# Side-chain replacements in an antibody against a DUF2188 protein

A loop lysine, with its long hydrocarbon stem and charged tip, was the most distinctive residue of the site. Prolines, an aspartate, glycines and a leucine lay in the loops around it. The target was a DUF2188 domain-containing protein from Gammaproteobacteria, and the binder was an antibody Fv.

Target sequence: MSIRSLAKNLPKDPDNAGWVLGWGVVQSSPWRFIDIYASKEAAEAEAEARGPGYRVDYGSHRLGSDDFMGELEQP

Starting design: VH: QITLKESGPTLVKPTQTLTLTCTVSGFSLTEYNVHWIRQPPGKALEWLGVIFRAGITEYNAAFMSRLTITKDNSKNQVVLTMNNMDPVDTATYYCARIERGSGGFDYWGQGTLVTVSS VL: DIQMTQSPSSLSASVGDRVTITCKASQDIYDFLAWYQQKPGKAPKLLIYDADNLQTGVPDRFSGSGYGTDFTFTISSLQPEDIATYFCQQEFENPLTFGQGTKLEIK

Folding the sequences together gives this model.
Amino acid sequence: MSIRSLAKNLPKDPDNAGWVLGWGVVQSSPWRFIDIYASKEAAEAEAEARGPGYRVDYGSHRLGSDDFMGELEQP
Amino acid sequence: QITLKESGPTLVKPTQTLTLTCTVSGFSLTEYNVHWIRQPPGKALEWLGVIFRAGITEYNAAFMSRLTITKDNSKNQVVLTMNNMDPVDTATYYCARIERGSGGFDYWGQGTLVTVSS
Amino acid sequence: DIQMTQSPSSLSASVGDRVTITCKASQDIYDFLAWYQQKPGKAPKLLIYDADNLQTGVPDRFSGSGYGTDFTFTISSLQPEDIATYFCQQEFENPLTFGQGTKLEIK
């Protein structure tokens, strides 16, 4: 089961209709959004499991897409 | 006590510019977005646009050529300006905010009826 | 734009009846849906957010359900004070859009 199928349960982004807030796992080079998590710890575990070149960024993800806006102020 | 209140002219002639002010209390415009929504008599609500807490705006494409939303955070005011008013623009105009973290418009102003006629 | 189609457009029921109103979105909006009550001359009042969550202070005879495109609003036992127009609203995509409303009357 894709982690993104669970993204619908994340807090809704009050600034962007259809977006949810969480901890994104991103590939650094080339930049790519991989998945989004409810906790920083879960995102860090995923990034570590994938190895070098993956990092965690707090942000907003548009449901049904590959879109992610990082660098949001953490909770 | 959270409140929003619309003020401005209630009668406007065709082609004139409408200016409405939403005065808010009990919350900060730096923390919440404010939306403008109108309701023609007996018809569905129509979303006009939003001014985000950071000051960026987004408008309904159907109105964007003649619609401007601005704000003054220190005065607790959000201002709607709509050019070239027409009788079909006769409606009750509301300002409202969306609940953070839960969705839905949880606070609305009382609304102001604007009639456009010669 | 996401179109919200609501049915029925009007309905008459007796005190104590179970009332059901439906709302259909033209595309998947997940649970980004709210229900409002509006009485004549008044601003809308939020009843249900995120499809099935009851807003604070709203009586529990009101409820919502649904996910994706098909949504249902229910009043379990109609009261005289429930005379109003009820409508749904999607919050998935700008422009935010509203159903046309259901006028509810007591017979």

All structures and binding effects described here were computed, and none should be taken as an experimental measurement. Each trial was compared with the parent, meaning the best design up to that point. Residues were numbered sequentially along each chain, not by an antibody convention.

## Trial 1. Heavy-chain position 100

Our model suggested that phenylalanine in place of heavy-chain Arg100 hindered recognition of the target. The replacement exchanged a flexible, positively charged side chain in CDR-H3 for an aromatic ring. Neither the starting design nor the variant could be placed reliably on the target, so no particular contact explained the loss. Arg100 stayed.

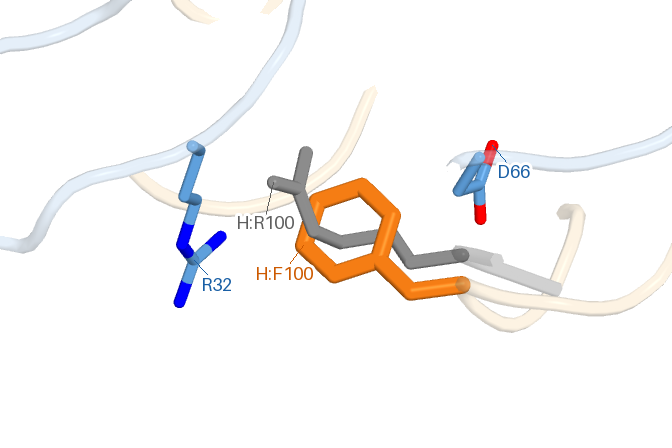
Phenylalanine (new, orange) in place of heavy-chain Arg100 (old, gray), with target Arg32 and Asp66 (blue) and the parent overlaid on the variant's pose. The close-ups each come from a single predicted structure, whose polar contacts are dashed; some don't hold up in repeat predictions, and the text doesn't count them.

## Trial 2. Light-chain position 32

Tyrosine in place of light-chain Phe32 was set against the parent, and the predicted advantage went to the parent. This CDR-L1 replacement kept the ring and added only a hydroxyl. Burying an unpaired hydroxyl is generally costly, but with both binding modes uncertain, that explanation remained a guess.

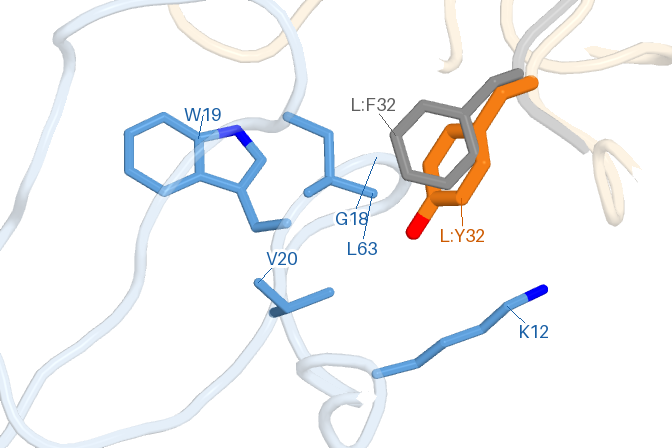
Tyrosine in place of light-chain Phe32, with target Lys12, Gly18, Trp19, Val20 and Leu63, in the variant's pose.

## Trial 3. Light-chain position 32

Once leucine stood in place of light-chain Phe32, the antibody was predicted to bind more weakly. Leucine preserved hydrophobicity but gave up the flat aromatic face. No dependable contacts were available, although the tyrosine and leucine results together suggested a preference for an unsubstituted ring. Phe32 was kept.

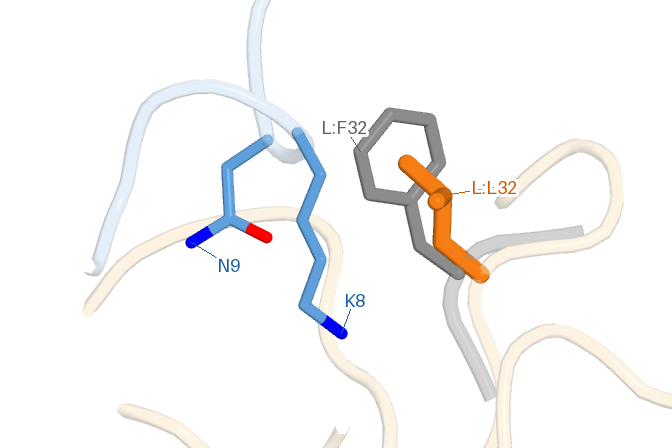
Leucine in place of light-chain Phe32, with target Lys8 and Asn9, in the variant's pose.

## Trial 4. Heavy-chain position 52 and light-chain position 92

Serine in place of heavy-chain Phe52, with leucine in place of light-chain Phe92, merited a look because it impaired predicted binding. CDR-H2 and CDR-L3 each lost an aromatic ring. The geometry of the complex remained unsettled, and the loss could not be assigned to either replacement alone. The pair was set aside.

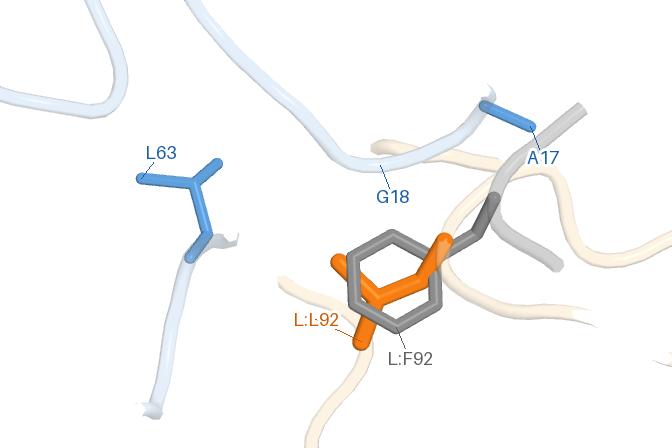
Leucine in place of light-chain Phe92, with target Ala17, Gly18 and Leu63.

## Trial 5. Light-chain position 92

Introducing isoleucine in place of light-chain Phe92 decreased the computed affinity. Here the CDR-L3 position changed alone, to a side chain that branches close to the backbone. Hydrophobicity by itself was apparently insufficient, though no trustworthy structure showed why. Phe92 remained.

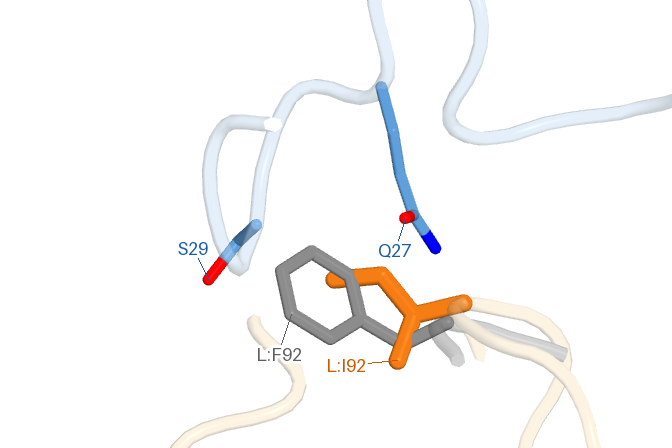
Isoleucine in place of light-chain Phe92, with target Gln27 and Ser29, in the variant's pose.

## Trial 6. Heavy-chain position 100

The variant with leucine in place of heavy-chain Arg100 was classed as affinity-lowering in the prediction. Like phenylalanine, leucine put a nonpolar group where CDR-H3 had carried a charge. Its contacts were uncertain, but neither hydrophobic shape had proved a useful substitute.

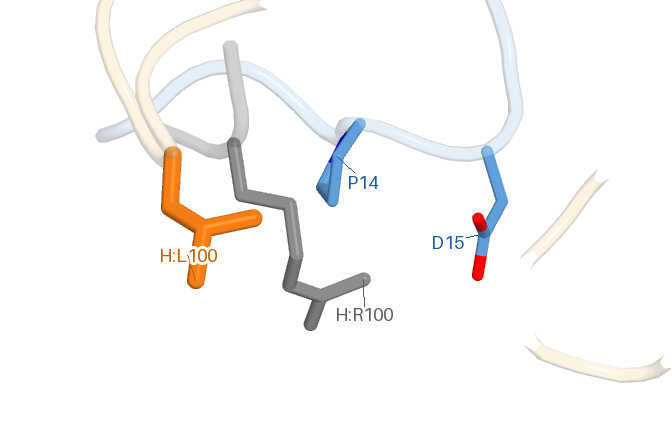
Leucine in place of heavy-chain Arg100, with target Pro14 and Asp15.

## Trial 7. Heavy-chain position 33

Modelling suggested that arginine in place of heavy-chain Asn33 hindered recognition. A compact neutral amide in CDR-H1 became a long cation. Without a reliable placement on the target, the effects of bulk and charge could not be separated. Asn33 was retained.

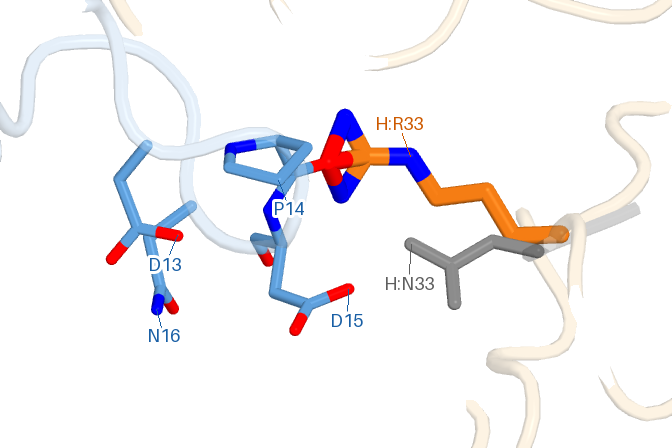
Arginine in place of heavy-chain Asn33, with target Asp13, Pro14, Asp15 and Asn16.

## Trial 8. Light-chain position 94

When histidine in place of light-chain Asn94 was compared with the parent, predicted binding favored the parent. Histidine could still form hydrogen bonds from this CDR-L3 position, but through a bulkier ring. The structures were too uncertain to explain the result.

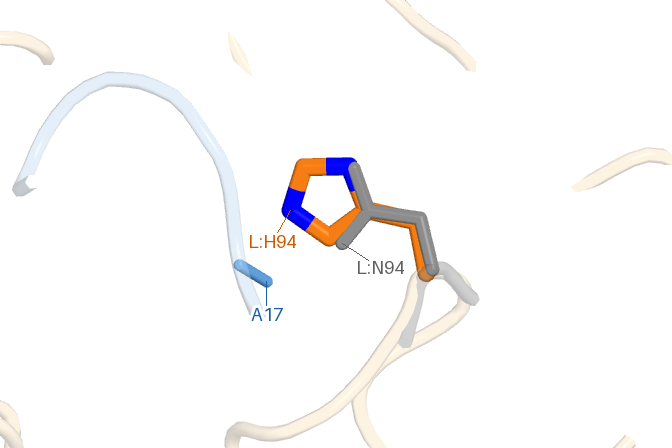
Histidine in place of light-chain Asn94, with target Ala17.

## Trial 9. Heavy-chain position 100

With glutamine in place of heavy-chain Arg100, the antibody became a weaker binder in the model. Glutamine kept polarity and some of arginine's reach, so merely avoiding a hydrophobic residue was not enough. Again no clear binding mode emerged, and the starting design remained the parent.

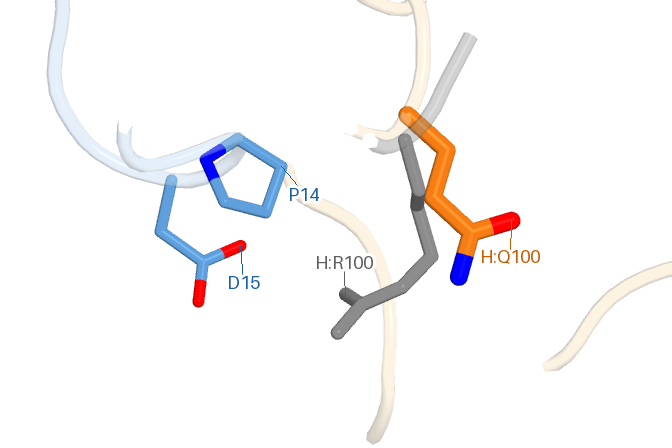
Glutamine in place of heavy-chain Arg100, with target Pro14 and Asp15.

## Trial 10. Heavy-chain position 102

Arginine in place of heavy-chain Ser102 merited a look because it greatly improved predicted binding. Unlike its parent, this variant took up a credible position on the target. Yet the new CDR-H3 arginine only grazed target Lys12, a residue of like charge, so direct contact did not explain the gain. An effect on loop conformation or overall electrostatics was possible. The variant became the parent.

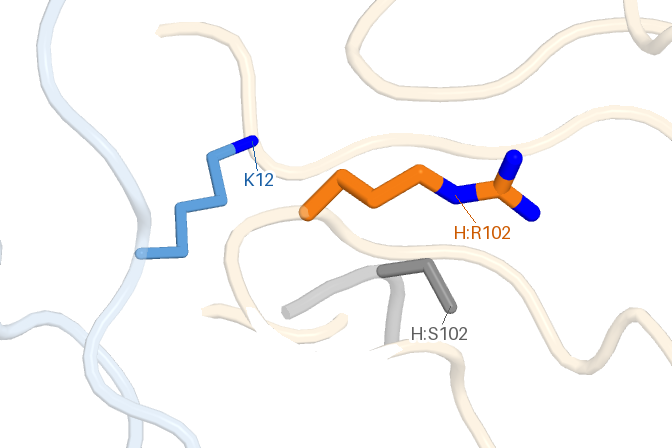
Arginine in place of heavy-chain Ser102, with target Lys12.

## Trial 11. Heavy-chain position 53 and light-chain position 92

Introducing aspartate in place of heavy-chain Arg53 and lysine in place of light-chain Phe92 sharply decreased the predicted affinity. In the parent, Arg53 of CDR-H2 formed a salt bridge with target Asp15. Light-chain Phe92 rested against target Gly18 and Arg62, and its backbone hydrogen-bonded to that of Gly18.

The variant had no well-defined binding mode and was discarded. Aspartate may have repelled target Asp15, while lysine removed a packing surface and may have repelled target Arg62. Either replacement, or both, could have caused the loss.

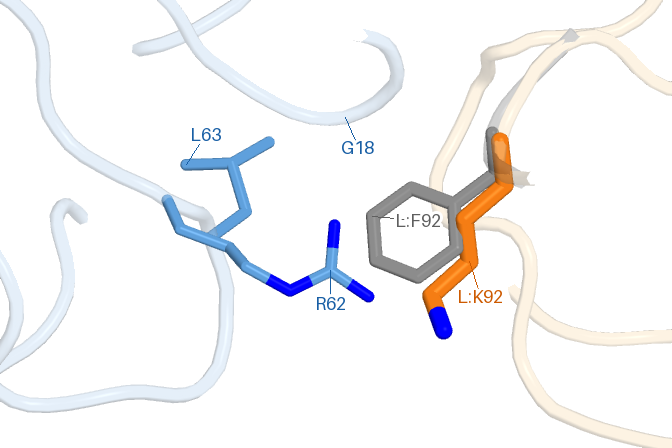
Lysine in place of light-chain Phe92, with target Gly18, Arg62 and Leu63 and the variant overlaid on the parent's pose.

## Trial 12. Heavy-chain positions 33 and 54

The variant with serine in place of heavy-chain Asn33 and lysine in place of heavy-chain Ala54 was predicted to be affinity-lowering. Asn33 had hydrogen-bonded to the backbone of target Pro14, whereas the shorter serine only brushed target Pro14 and Asp15. Position 54, in CDR-H2, made no persistent contact as either alanine or lysine. The lost hydrogen bond was thus the likelier cause, although the trial did not isolate it. Neither replacement was kept.

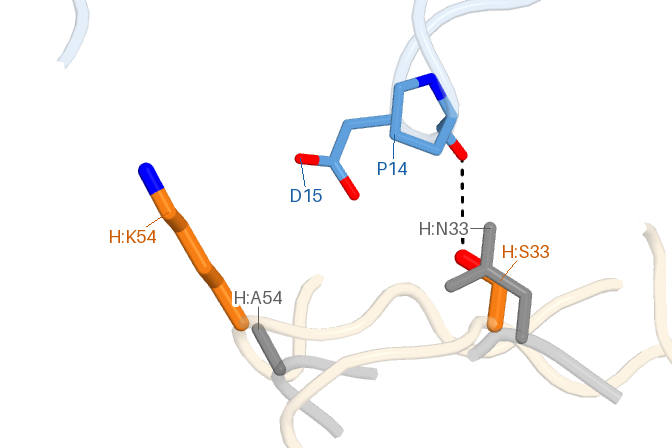
Serine in place of heavy-chain Asn33 and lysine in place of heavy-chain Ala54, with target Pro14 and Asp15.

## Trial 13. Heavy-chain position 103

Our model suggested that threonine in place of heavy-chain Gly103 enhanced recognition. Glycine had scarcely reached target Lys12, but threonine packed against it. The small branched side chain plausibly supported the lysine's stem, and may also have stiffened CDR-H3.

Elsewhere, light-chain Asp31 lost a backbone hydrogen bond to target Lys12, and target Arg62 lost both its packing with light-chain Phe92 and its salt bridge with light-chain Glu93. Despite these losses, the variant became the parent.

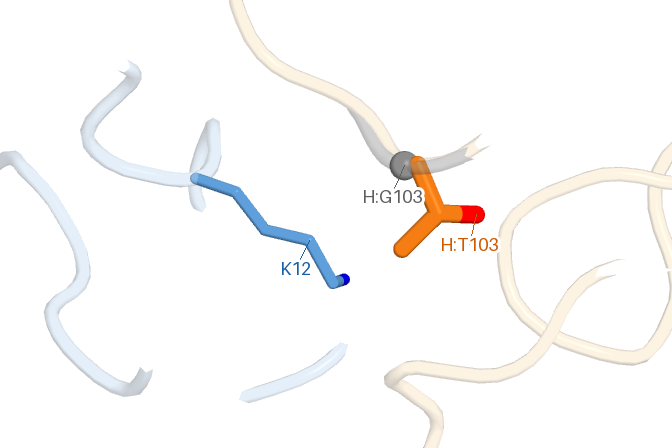
Threonine in place of heavy-chain Gly103, with target Lys12.

## Trial 14. Light-chain positions 30 and 52

Tryptophan in place of light-chain Tyr30, with glutamate in place of light-chain Asp52, was set against the parent, and the parent held a large predicted advantage. Tyr30 of CDR-L1 had lain against target Leu63 and hydrogen-bonded to the backbone of target Gly64. Asp52 of CDR-L2 had formed a salt bridge with Lys8, in a target helix.

Both replacements preserved chemical class while adding size, and tryptophan also lacked tyrosine's hydroxyl. The variant could no longer be placed reliably, suggesting that at least one position required a precise fit. It was dropped.

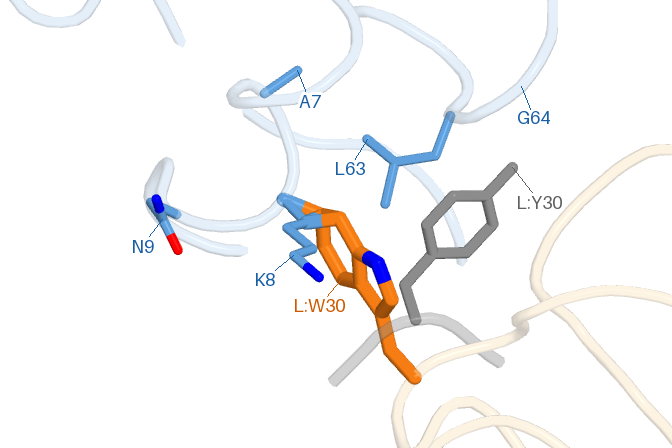
Tryptophan in place of light-chain Tyr30, with target Ala7, Lys8, Asn9, Leu63 and Gly64.

## Trial 15. Heavy-chain positions 52 and 100

Once serine stood in place of heavy-chain Phe52 and asparagine in place of heavy-chain Arg100, the antibody was predicted to bind more tightly. Phe52 had packed against target Asp15, which serine only skimmed. Conversely, Arg100 had hardly met target Pro14, whereas asparagine settled against it.

The short amide may have fitted better beside the proline, and removing the ring may have left the target's carboxylate better hydrated. Neither replacement was tested alone, so the credit belonged to the pair, and both were carried forward.

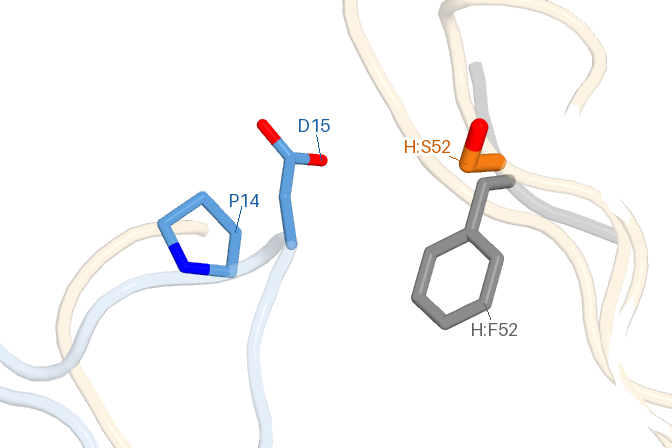
Serine in place of heavy-chain Phe52, with target Pro14 and Asp15.

## The resulting design

The best design of the series carried heavy-chain Ser52, Asn100, Arg102 and Thr103, with the light chain unchanged. Its predicted binding was far better than that of the starting design, and its interface was modelled with moderate confidence.

Final design: VH: QITLKESGPTLVKPTQTLTLTCTVSGFSLTEYNVHWIRQPPGKALEWLGVISRAGITEYNAAFMSRLTITKDNSKNQVVLTMNNMDPVDTATYYCARIENGRTGFDYWGQGTLVTVSS VL: DIQMTQSPSSLSASVGDRVTITCKASQDIYDFLAWYQQKPGKAPKLLIYDADNLQTGVPDRFSGSGYGTDFTFTISSLQPEDIATYFCQQEFENPLTFGQGTKLEIK

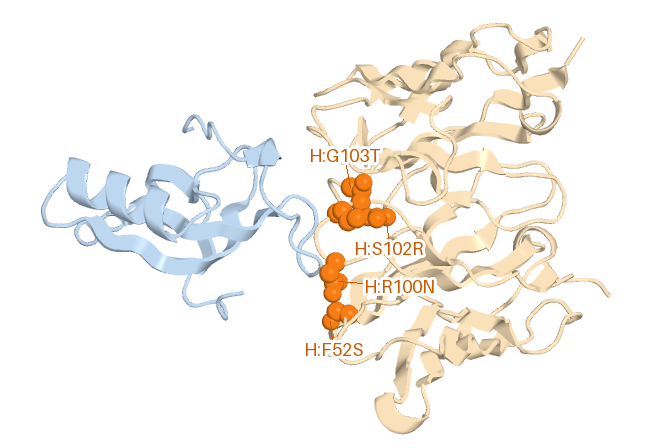
The whole final complex, with the target in pale blue, the binder in pale orange and the side chains that differ from the start as orange spheres.

## What this target wanted from a binder

The predictions favored surrounding target Lys12 with both charge and packing. Light-chain Asp31 and Asp50 supplied salt bridges, light-chain Phe32 and heavy-chain Thr103 lay against the lysine, and heavy-chain Gly101 bonded to it backbone to backbone. Arginine was strongly favored over serine at heavy-chain position 102, for reasons its contacts left unexplained.

Around target Gly18 and Leu63, the favored residues were aromatic: light-chain Tyr30, Phe32 and Phe92. Light-chain Tyr67, in the framework, added packing against target Lys8. Target Pro14 and Asp15 suited polar partners, namely heavy-chain Asn33 and Asn100 for the proline and heavy-chain Arg53 for the aspartate, with a small serine beside that arginine.

The predictions argued against aliphatic substitutes for light-chain Phe32 or Phe92, a hydroxyl on Phe32, histidine at light-chain position 94, and arginine at heavy-chain position 33. Phenylalanine, leucine and glutamine were disfavored at heavy-chain position 100, at least in the starting design. On the less direct evidence of paired replacements, they also discouraged shortening heavy-chain Asn33, reversing the charge of heavy-chain Arg53, and enlarging light-chain Tyr30 and Asp52.